The target is ribosomal protein S13 from Bacteroidota, or possibly one domain of it: MSLRRIILSIKDIQRLTGRSERQSRRILVAVRKKLGKQPRQPVSIQEYCRYTGLHEEDVARYLGIYE

The starting antibody Fv, with each chain numbered sequentially, is: VH: QVQLQQSGAEVKKPGESLKISCEASGYNFAYNWLGWVRQMPGKGLEWMGIILPSNSETRYSPPFQGQVTITADRSITTAYLEWSSLKASDTAMYYCARAATVSPSSFFDPWGQGTLVTVSS VL: DIQMTQSPDSLAVSLGERATINCESSQTLYRSTIIGDPLAWYQQKPGQPPKLLISWADDRKSGVPDRFSGSGSGTSFTLTISSLQAEDVAVYYCQQFYSLPLTFGQGTRLEIK

Backbone model:
């Protein structure tokens, strides 16, 4: 399953990082700014990992699990 | 509410086997890493290893590699720490703790209440 | 492996005064300006498990009193208690989560002077 184009929510970032809602929102805004994106534009896993330093494998594992 | 309930204190002799447990509730046990931390009497905290219950992937701190076995049973949301042959130097408090990120390289919240293991002749 | 060294090993501070605990890593914990440095602080009272105070160097956990704050980056980190209370008597640990194996500082014992 490819996760490259999944839109990351505030809740996703909270689960990935253990951050508060406020800090998770700040992170998403900062990543979008680095990418030159508008507030509603999707952020891929690769884009998110580029600017946060998280490993793509860990992020993909979390987001690819549906039960 | 996320809770980690550990098994009770143990008094053992050198050479005996032991398996202590950590029962998790209030979160998705299968998809969150769970770590074990040792605290020897009067000493600091030592990370022993961590497991992802969904696939049983484990990582051990080098001093504990081959010395203990970490396992998990998803059907009862319980992780285990096991010695095949205890030594007196295994006398310590043992904590389980939930990784607060999706990475095995993580900080921990919450922690279990601890299991005191005493190994003496 | 990343060694974590705390200073001082123990300190005594008067009620209402500032307490400062330092933590130094043997290599940089810097990863990203966006996500923060992977450094956590724990409090452990006698007979209790450690409790998380601060993650990502400066992100105070919900429910932790605002007199606790974390700062620093790279190799040098600080836990500050701005006005010491009696219930703050404990051992404090820093922990890096930059890479495996995870490592803790040796602990700092805080007492009331």
């Amino acid at each position: 399953m490819s996760l490259r184009r999944i839109i990351l929510s505030i809740k996703d970032i909270q689960r990935l990082t253990g951050r508060s809602e406020r800090q998770s929102r700040r992170i998403l805004v900062a990543v979008r700014k680095k990418l030159g994106k508008q507030p509603r534009q999707p952020v891929s896993i690769q884009e998110y990992c580029r600017y946060t330093g998280l490993h793509e494998e860990d992020v993909a594992r979390y987001l690819g699990i549906y039960e | 509410q996320v809770q980690l309930q550990q098994s009770g204190a143990e008094v053992k002799k050198p050479g005996e086997s032991l398996k202590i447990s950590c029962e998790a509730s209030g979160y998705n046990f299968a998809y969150n890493w769970l770590g074990w931390v040792r605290q020897m009497p009067g000493k600091g905290l030592e990370w022993m290893g961590i497991i992802l219950p969904s696939n049983s992937e484990t990582r051990y701190s080098p001093p504990f590699q081959g010395q203990v076995t970490i396992t998990a049973d998803r059907s009862i949301t319980t992780a285990y720490l096991e010695w095949s042959s205890l030594k007196a130097s295994d006398t310590a408090m043992y904590y389980c703790a939930r990784a607060a990120t999706v990475s095995p390289s993580s900080f921990f919240d919450p922690w279990g209440q601890g299991t005191l293991v005493t190994v003496s002749s | 492996d990343i060694q974590m060294t705390q200073s001082p090993d123990s300190l005594a501070v008067s009620l209402g005064e500032r307490a400062t605990i330092n933590c130094e890593s043997s290599q940089t914990l810097y990863r990203s300006t966006i996500i923060g440095d992977p450094l956590a602080w724990y409090q452990q009272k006698p007979g209790q498990p450690p409790k998380l105070l601060i993650s990502w160097a400066d992100d105070r956990k919900s429910g932790v009193p605002d007199r606790f704050s974390g700062s620093g980056s790279g190799t040098s980190f600080t836990l500050t208690i701005s006005s010491l209370q009696a219930e703050d008597v404990a051992v404090y640990y820093c922990q890096q989560f930059y890479s495996l194996p995870l490592t803790f500082g040796q602990g700092t014992r805080l007492e009331i002077k």

All structures here are computed, and each reported effect reflects a modelled interface rather than a measurement.

Heavy T101D/F107Y with light S32G/D58Q greatly reduces predicted binding relative to the starting sequence, which remains the working design. The mutant has no reliable pose. Originally, heavy T101 and F107 rest on target T17 and G18, and light S32 hydrogen bonds to the backbone of target Y51. A charge at heavy 101 or a flexible glycine at light 32 might unsettle these contacts.

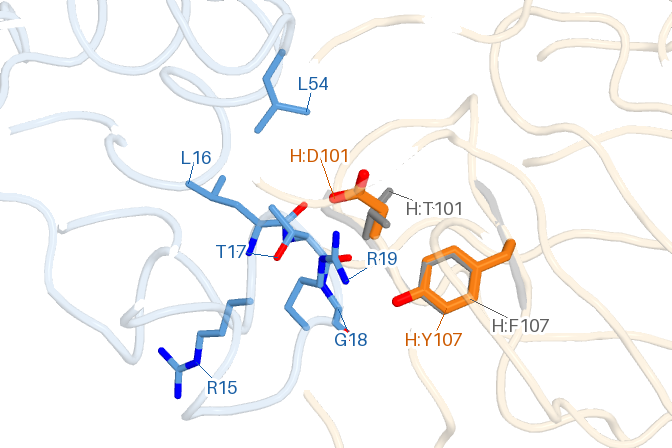
Heavy T101D/F107Y, overlaid on the earlier pose near target T17 and G18, with old side chains gray, new ones orange and the target blue. Each close-up shows one of several predicted models, with close polar atoms joined by dashes; only those that persist from model to model count as bonds in the text.

Heavy Y31L with light G36D/D58Y/D59N ranks far lower, and its placement is also uncertain. In the working design, heavy Y31 lies against target I65, light G36 and D58 graze target R19, and light D59 forms a salt bridge with that arginine. Neutral asparagine cannot keep the charge pairing, which is one possible cost.

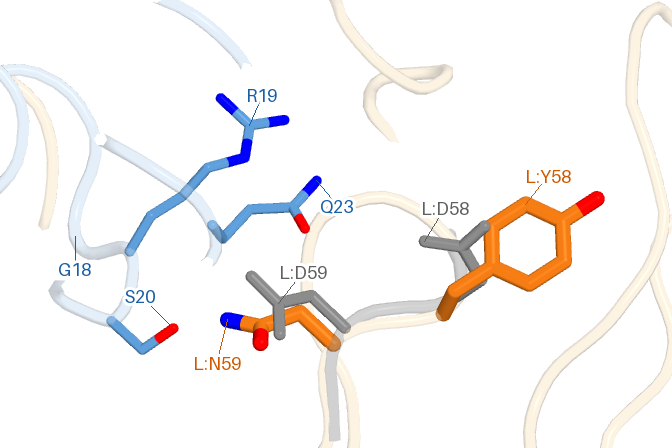
Light D58Y/D59N beside target R19 and Q23.

Heavy Y31F/P104R/F107Q with light I34E is expected to reduce affinity sharply. Light I34 had packed against target I27, A30, V31 and Y51. Glutamate forms a salt bridge to target R26 but lets go of I27 and V31. Heavy R104 pairs with target E57 and D58, yet also approaches the like charge of target R61. The new salt bridges apparently fail to repay the lost packing, which includes that of heavy Y31 and F107.

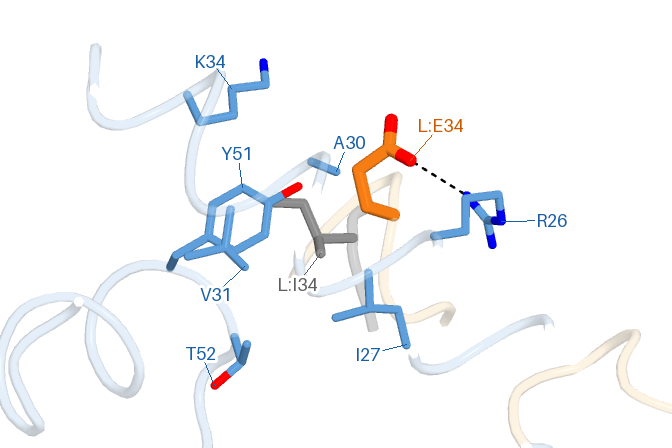
Light I34E among target R26, I27, A30, V31 and Y51.

With heavy T101F and light S32H/I34D/I35N, predicted affinity falls steeply, and no dependable pose emerges. Light I34 normally covers a largely nonpolar helical surface, while light I35 touches target T17, T52 and L54. Making both polar plausibly removes much of the hydrophobic grip of CDR-L1, although the other changes may contribute.

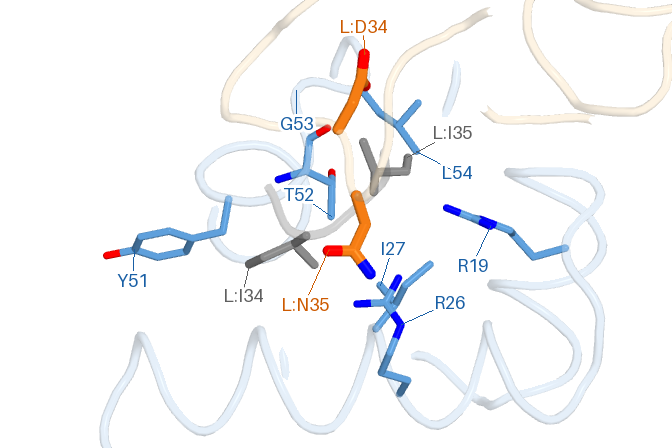
Light I34D/I35N, overlaid on the earlier pose near target I27, Y51, T52 and L54.

Heavy Y31F/V102Q/S103Y with light I34Y scores below the working design. Heavy Q102 keeps the backbone hydrogen bond to target L16 and adds one to R15, and heavy Y103 reaches target L16, L54, D58 and Y62. However, light Y34 trades target I27 for K34, heavy F31 leaves target I65, and light R31 leaves target G53. These losses may outweigh the gains.

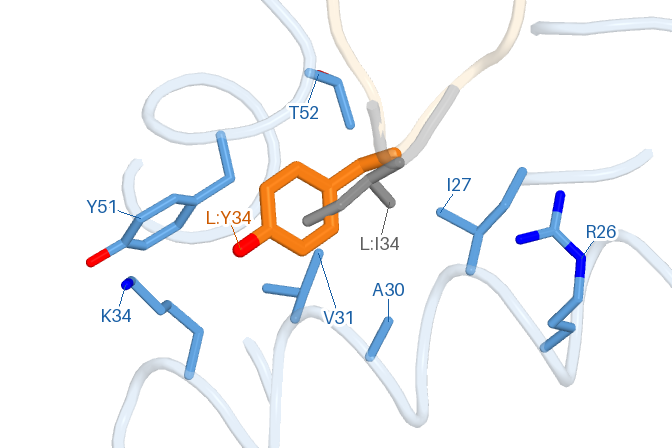
Light I34Y beside target I27, A30, V31, K34 and Y51.

Heavy L52A with light S32R/D58S/D59S leaves predicted binding much reduced and the pose unresolved. Heavy L52 had only brushed target R61. The light changes look more disruptive, since they remove acidic groups near target R19 and put a long, charged side chain where serine sat against target Y51 and T52.

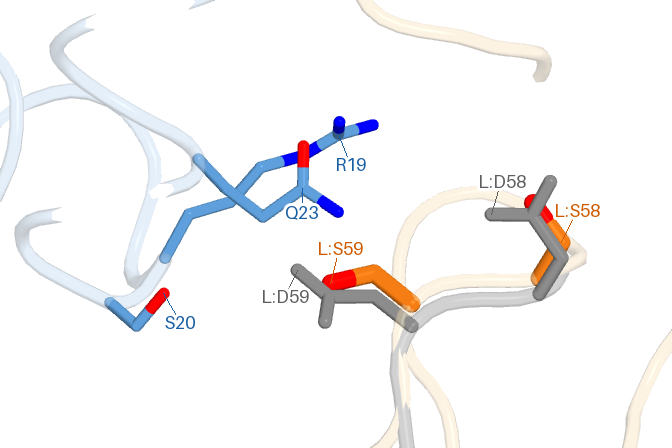
Light D58S/D59S near target R19 and Q23.

Light T33L/G36A/D58R/D59N ranks far below the working design and cannot be placed with confidence. Light T33 had no lasting contact, but the other positions border target R19. Losing the light D59 salt bridge while adding a positive charge next door would be expected to disfavor that arginine.

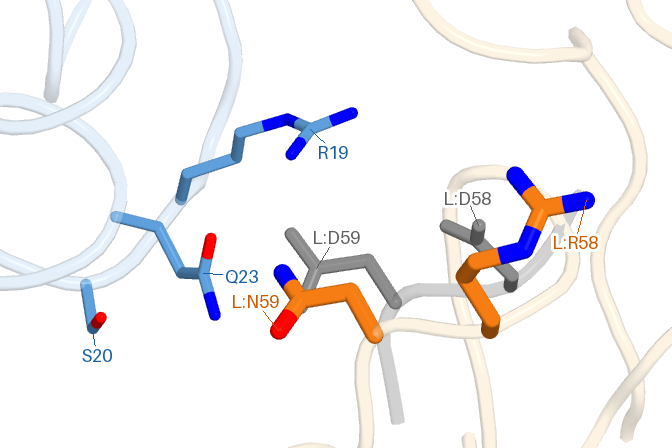
Light D58R/D59N near target R19 and Q23.

For heavy Y31F/T101S/V102F with light I35G, predicted affinity falls a long way, again without a trustworthy pose. Heavy V102 had packed on target L16 and Y62. Glycine removes the light side chain that touched target T17, T52 and L54, and may loosen the backbone that bonds to target R19, but its share of the loss is unknown.

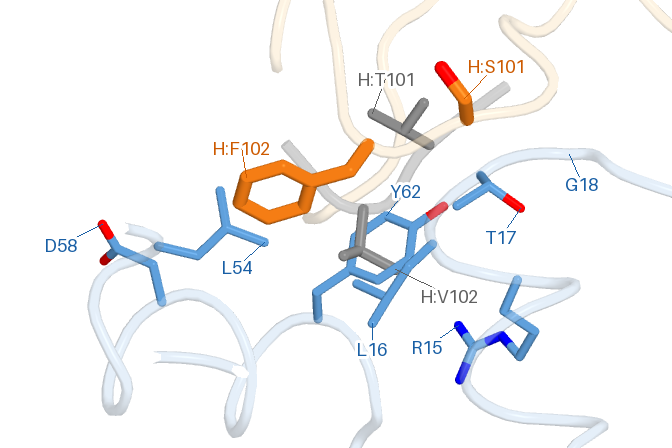
Heavy T101S/V102F near target L16, T17 and Y62.

Light T33N leaves predicted binding essentially unchanged and is not carried forward. Neither threonine nor asparagine makes a persistent contact with the target, which probably explains why this small polar exchange is tolerated.

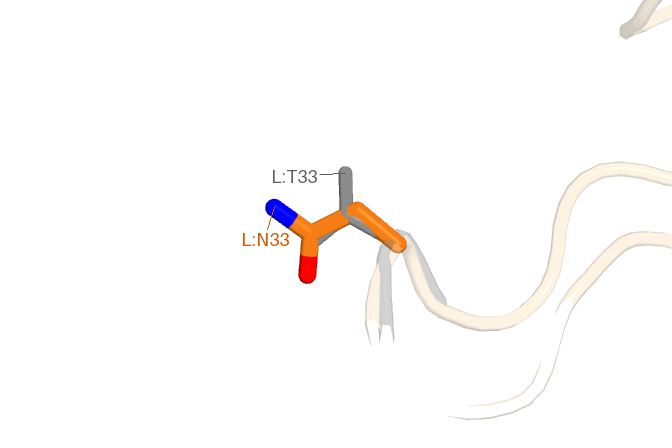
Light T33N, with no target residue close enough to be drawn.

Heavy S103L greatly improves predicted binding, and this mutant becomes the working design. Serine had merely skimmed target D58, whereas leucine packs against target L16 and Y62, apparently covering a hydrophobic patch that the small polar residue left open. Nearby, heavy W33 now rests on target Y62, heavy E57 hydrogen bonds to it, and heavy T101 reaches target L16. The gain comes even though light I34 loses its backbone bond to target R26 and light I35 parts from target T17.

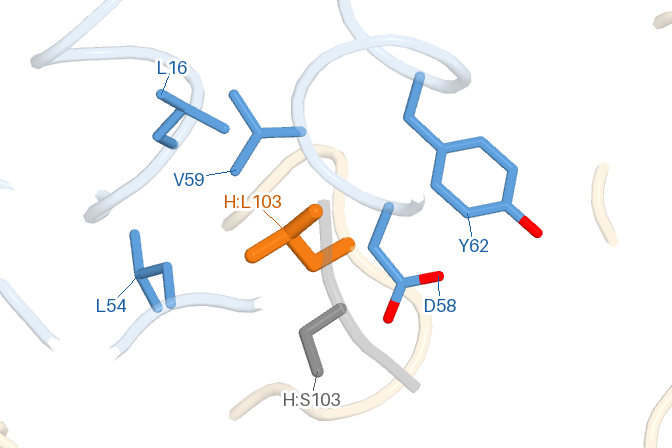
Heavy S103L beside target L16, L54, D58 and Y62.

Heavy L103I/F107L with light I34V/D59A is expected to reduce affinity relative to this new working design. Heavy I103, branched closer to the backbone than leucine, keeps target Y62 but loses L16. Light V34 exchanges target V31 for K34, and light A59 gives up both the salt bridge to target R19 and a hydrogen bond to target Q23. Heavy L107 also leaves target G18, so several losses may add up.

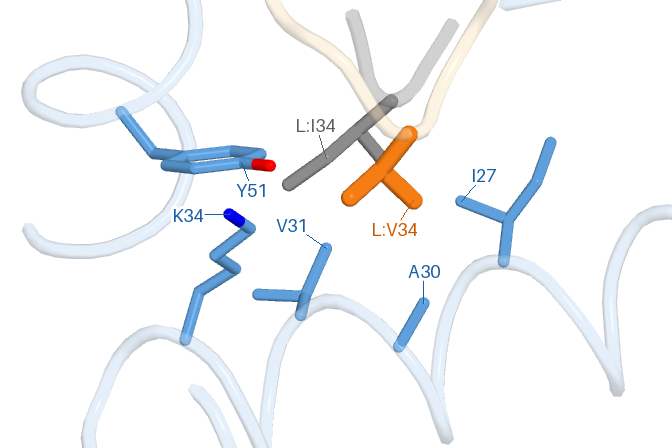
Light I34V beside target I27, A30, V31, K34 and Y51.

Heavy E57D with light R31F/W56E/D59Y scores far below the working design and yields no credible pose. Each change alters a polar contact. Heavy E57 had bonded to target R61 and Y62, light R31 and W56 to the backbones of target G53 and T17, and light D59 to target R19 and Q23. Glutamate also lacks the broad ring with which light W56 covered target T17 and R19.

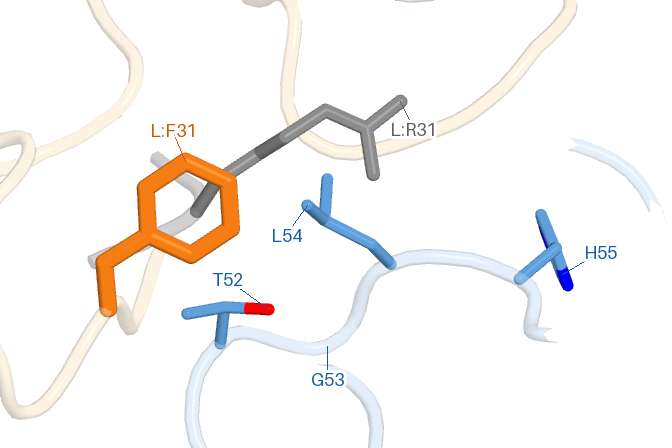
Light R31F near target T52, G53 and L54.

With heavy V102F alone, predicted affinity falls. In the working design, valine bonds backbone to backbone with target R15 and packs on target R15, L16, Y62 and Y66. Phenylalanine preserves the bond but loses L16 and Y66, suggesting that the ring fits less closely in this setting.

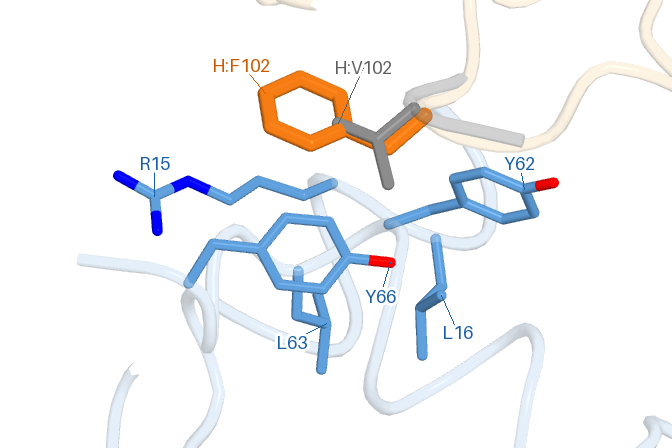
Heavy V102F among target R15, L16, Y62 and Y66.

Heavy Y31W/W33H with light I34H/G36W ranks much lower. Heavy H33 still meets target Y62, but heavy W31 loses the tyrosine's contacts with target I65 and Y66. Light W36 lies on target R19 and I27, while light H34 disengages entirely, and light S32 and I35 slip off target T52 and L54. Bulk in place of glycine may displace the loop.

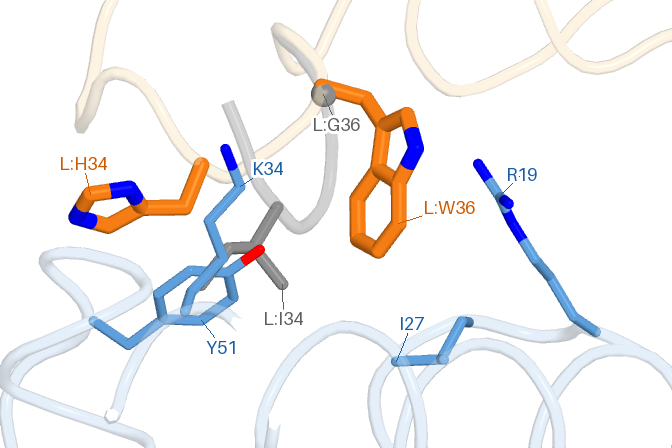
Light I34H/G36W near target R19, I27 and Y51, with the old binder laid onto the new pose.

Predicted binding is about the same with heavy F107M, so the working design stands. Phenylalanine had packed on target G18, and methionine only grazes target T17 and G18. The ring's contact therefore seems to contribute little.

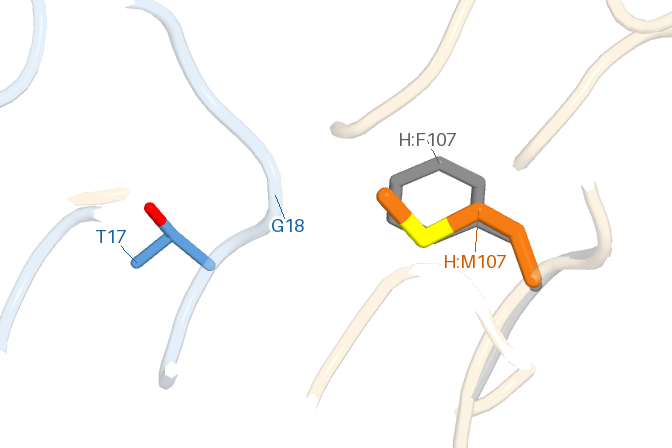
Heavy F107M beside target T17 and G18.

Heavy Y31D/V102F with light I35V/D58K is expected to enhance affinity, and all these changes enter the working design. Light V35 keeps the backbone bond to target R19 but packs on target Y48 instead of I27, T52 and L54. Light R31 moves onto target L54 and bonds to the backbone of target T52, while light S32 exchanges its bond to the backbone of target Y51 for another with the same residue.

This resettling of CDR-L1 may help, but the contacts do not clearly explain the gain. Heavy D31 and light K58 make no lasting contact, and heavy F102 touches only target R15. Since heavy V102F was unfavorable alone, it is either offset here or acts differently in combination.

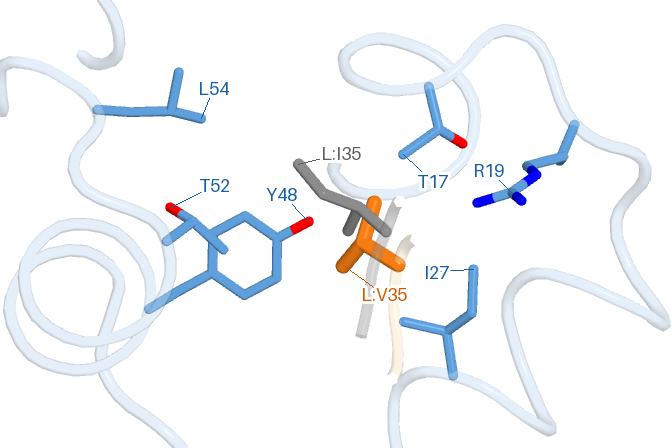
Light I35V near target R19, I27, Y48, T52 and L54.

Heavy T101S/F102I/L103Y with light W56Y strongly reduces predicted binding and is set aside. Heavy I102 gains packing on target L16, Y62 and L63, and light Y56 keeps the tryptophan's contacts. However, heavy Y103 leaves target L16 and L54 to bond with target D58, heavy S101 trades packing for a hydrogen bond, and heavy R59 nears the like charge of target R61. Weaker hydrophobic coverage by heavy 101 and 103 is a plausible cause.

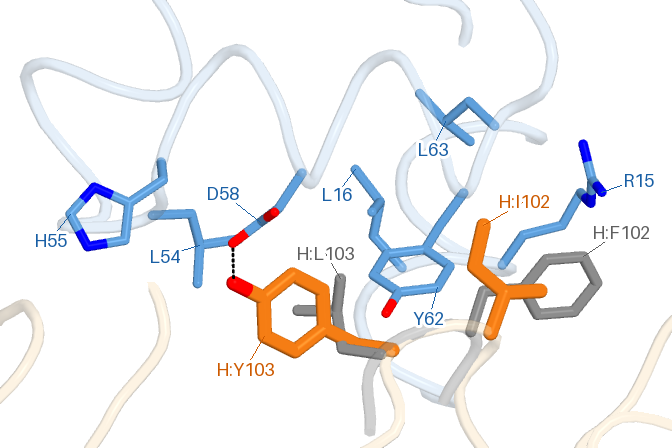
Heavy F102I/L103Y among target L16, L54, D58, Y62 and L63.

The best design overall carries heavy Y31D/V102F/S103L and light I35V/D58K. It ranks far above the starting antibody and has a confidently predicted interface. Its sequence is: VH: QVQLQQSGAEVKKPGESLKISCEASGYNFADNWLGWVRQMPGKGLEWMGIILPSNSETRYSPPFQGQVTITADRSITTAYLEWSSLKASDTAMYYCARAATFLPSSFFDPWGQGTLVTVSS VL: DIQMTQSPDSLAVSLGERATINCESSQTLYRSTIVGDPLAWYQQKPGQPPKLLISWAKDRKSGVPDRFSGSGSGTSFTLTISSLQAEDVAVYYCQQFYSLPLTFGQGTRLEIK

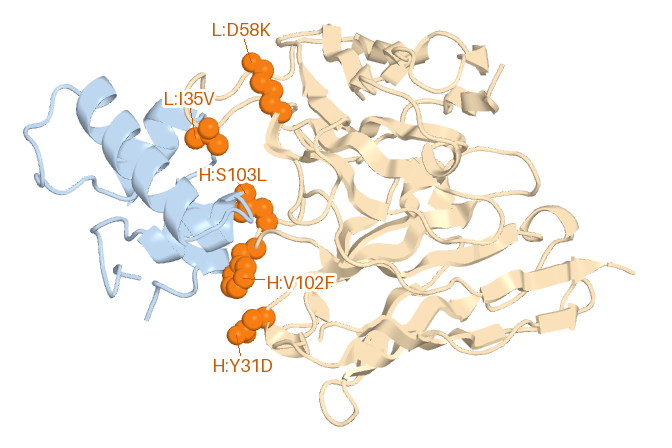
The final complex, with the target pale blue, the binder pale orange and side chains that differ from the start shown as orange spheres.

On this target, the predictions favor hydrophobic coverage of two patches. The first comprises target L16, L54 and Y62, where leucine at heavy 103 gives the only improvement traced to a single change. Heavy T101, W33, L52 and P104 support it, and heavy 102 bonds through its backbone to target R15. The second comprises target I27, A30, V31 and Y51, and appears to suit isoleucine at light 34, with a branched aliphatic residue at light 35.

Around these patches, the favored designs keep acidic side chains at light 59 and heavy 57, paired with target R19 and R61. They also retain light W56 against target T17 and R19, and the hydrogen bonding of light R31 and S32 along target Y51 to G53. Light 33 and heavy 107 tolerate the conservative changes tested alone, and heavy 31 need not touch the target.

The predictions argue against polar or aromatic residues at light 34, glycine or asparagine at light 35, tyrosine at heavy 103, and removal of the charge at light 59. These cautions are tentative, because each comes from mutants with several changes. Across them, new salt bridges and hydrogen bonds do not appear to compensate for lost hydrophobic packing.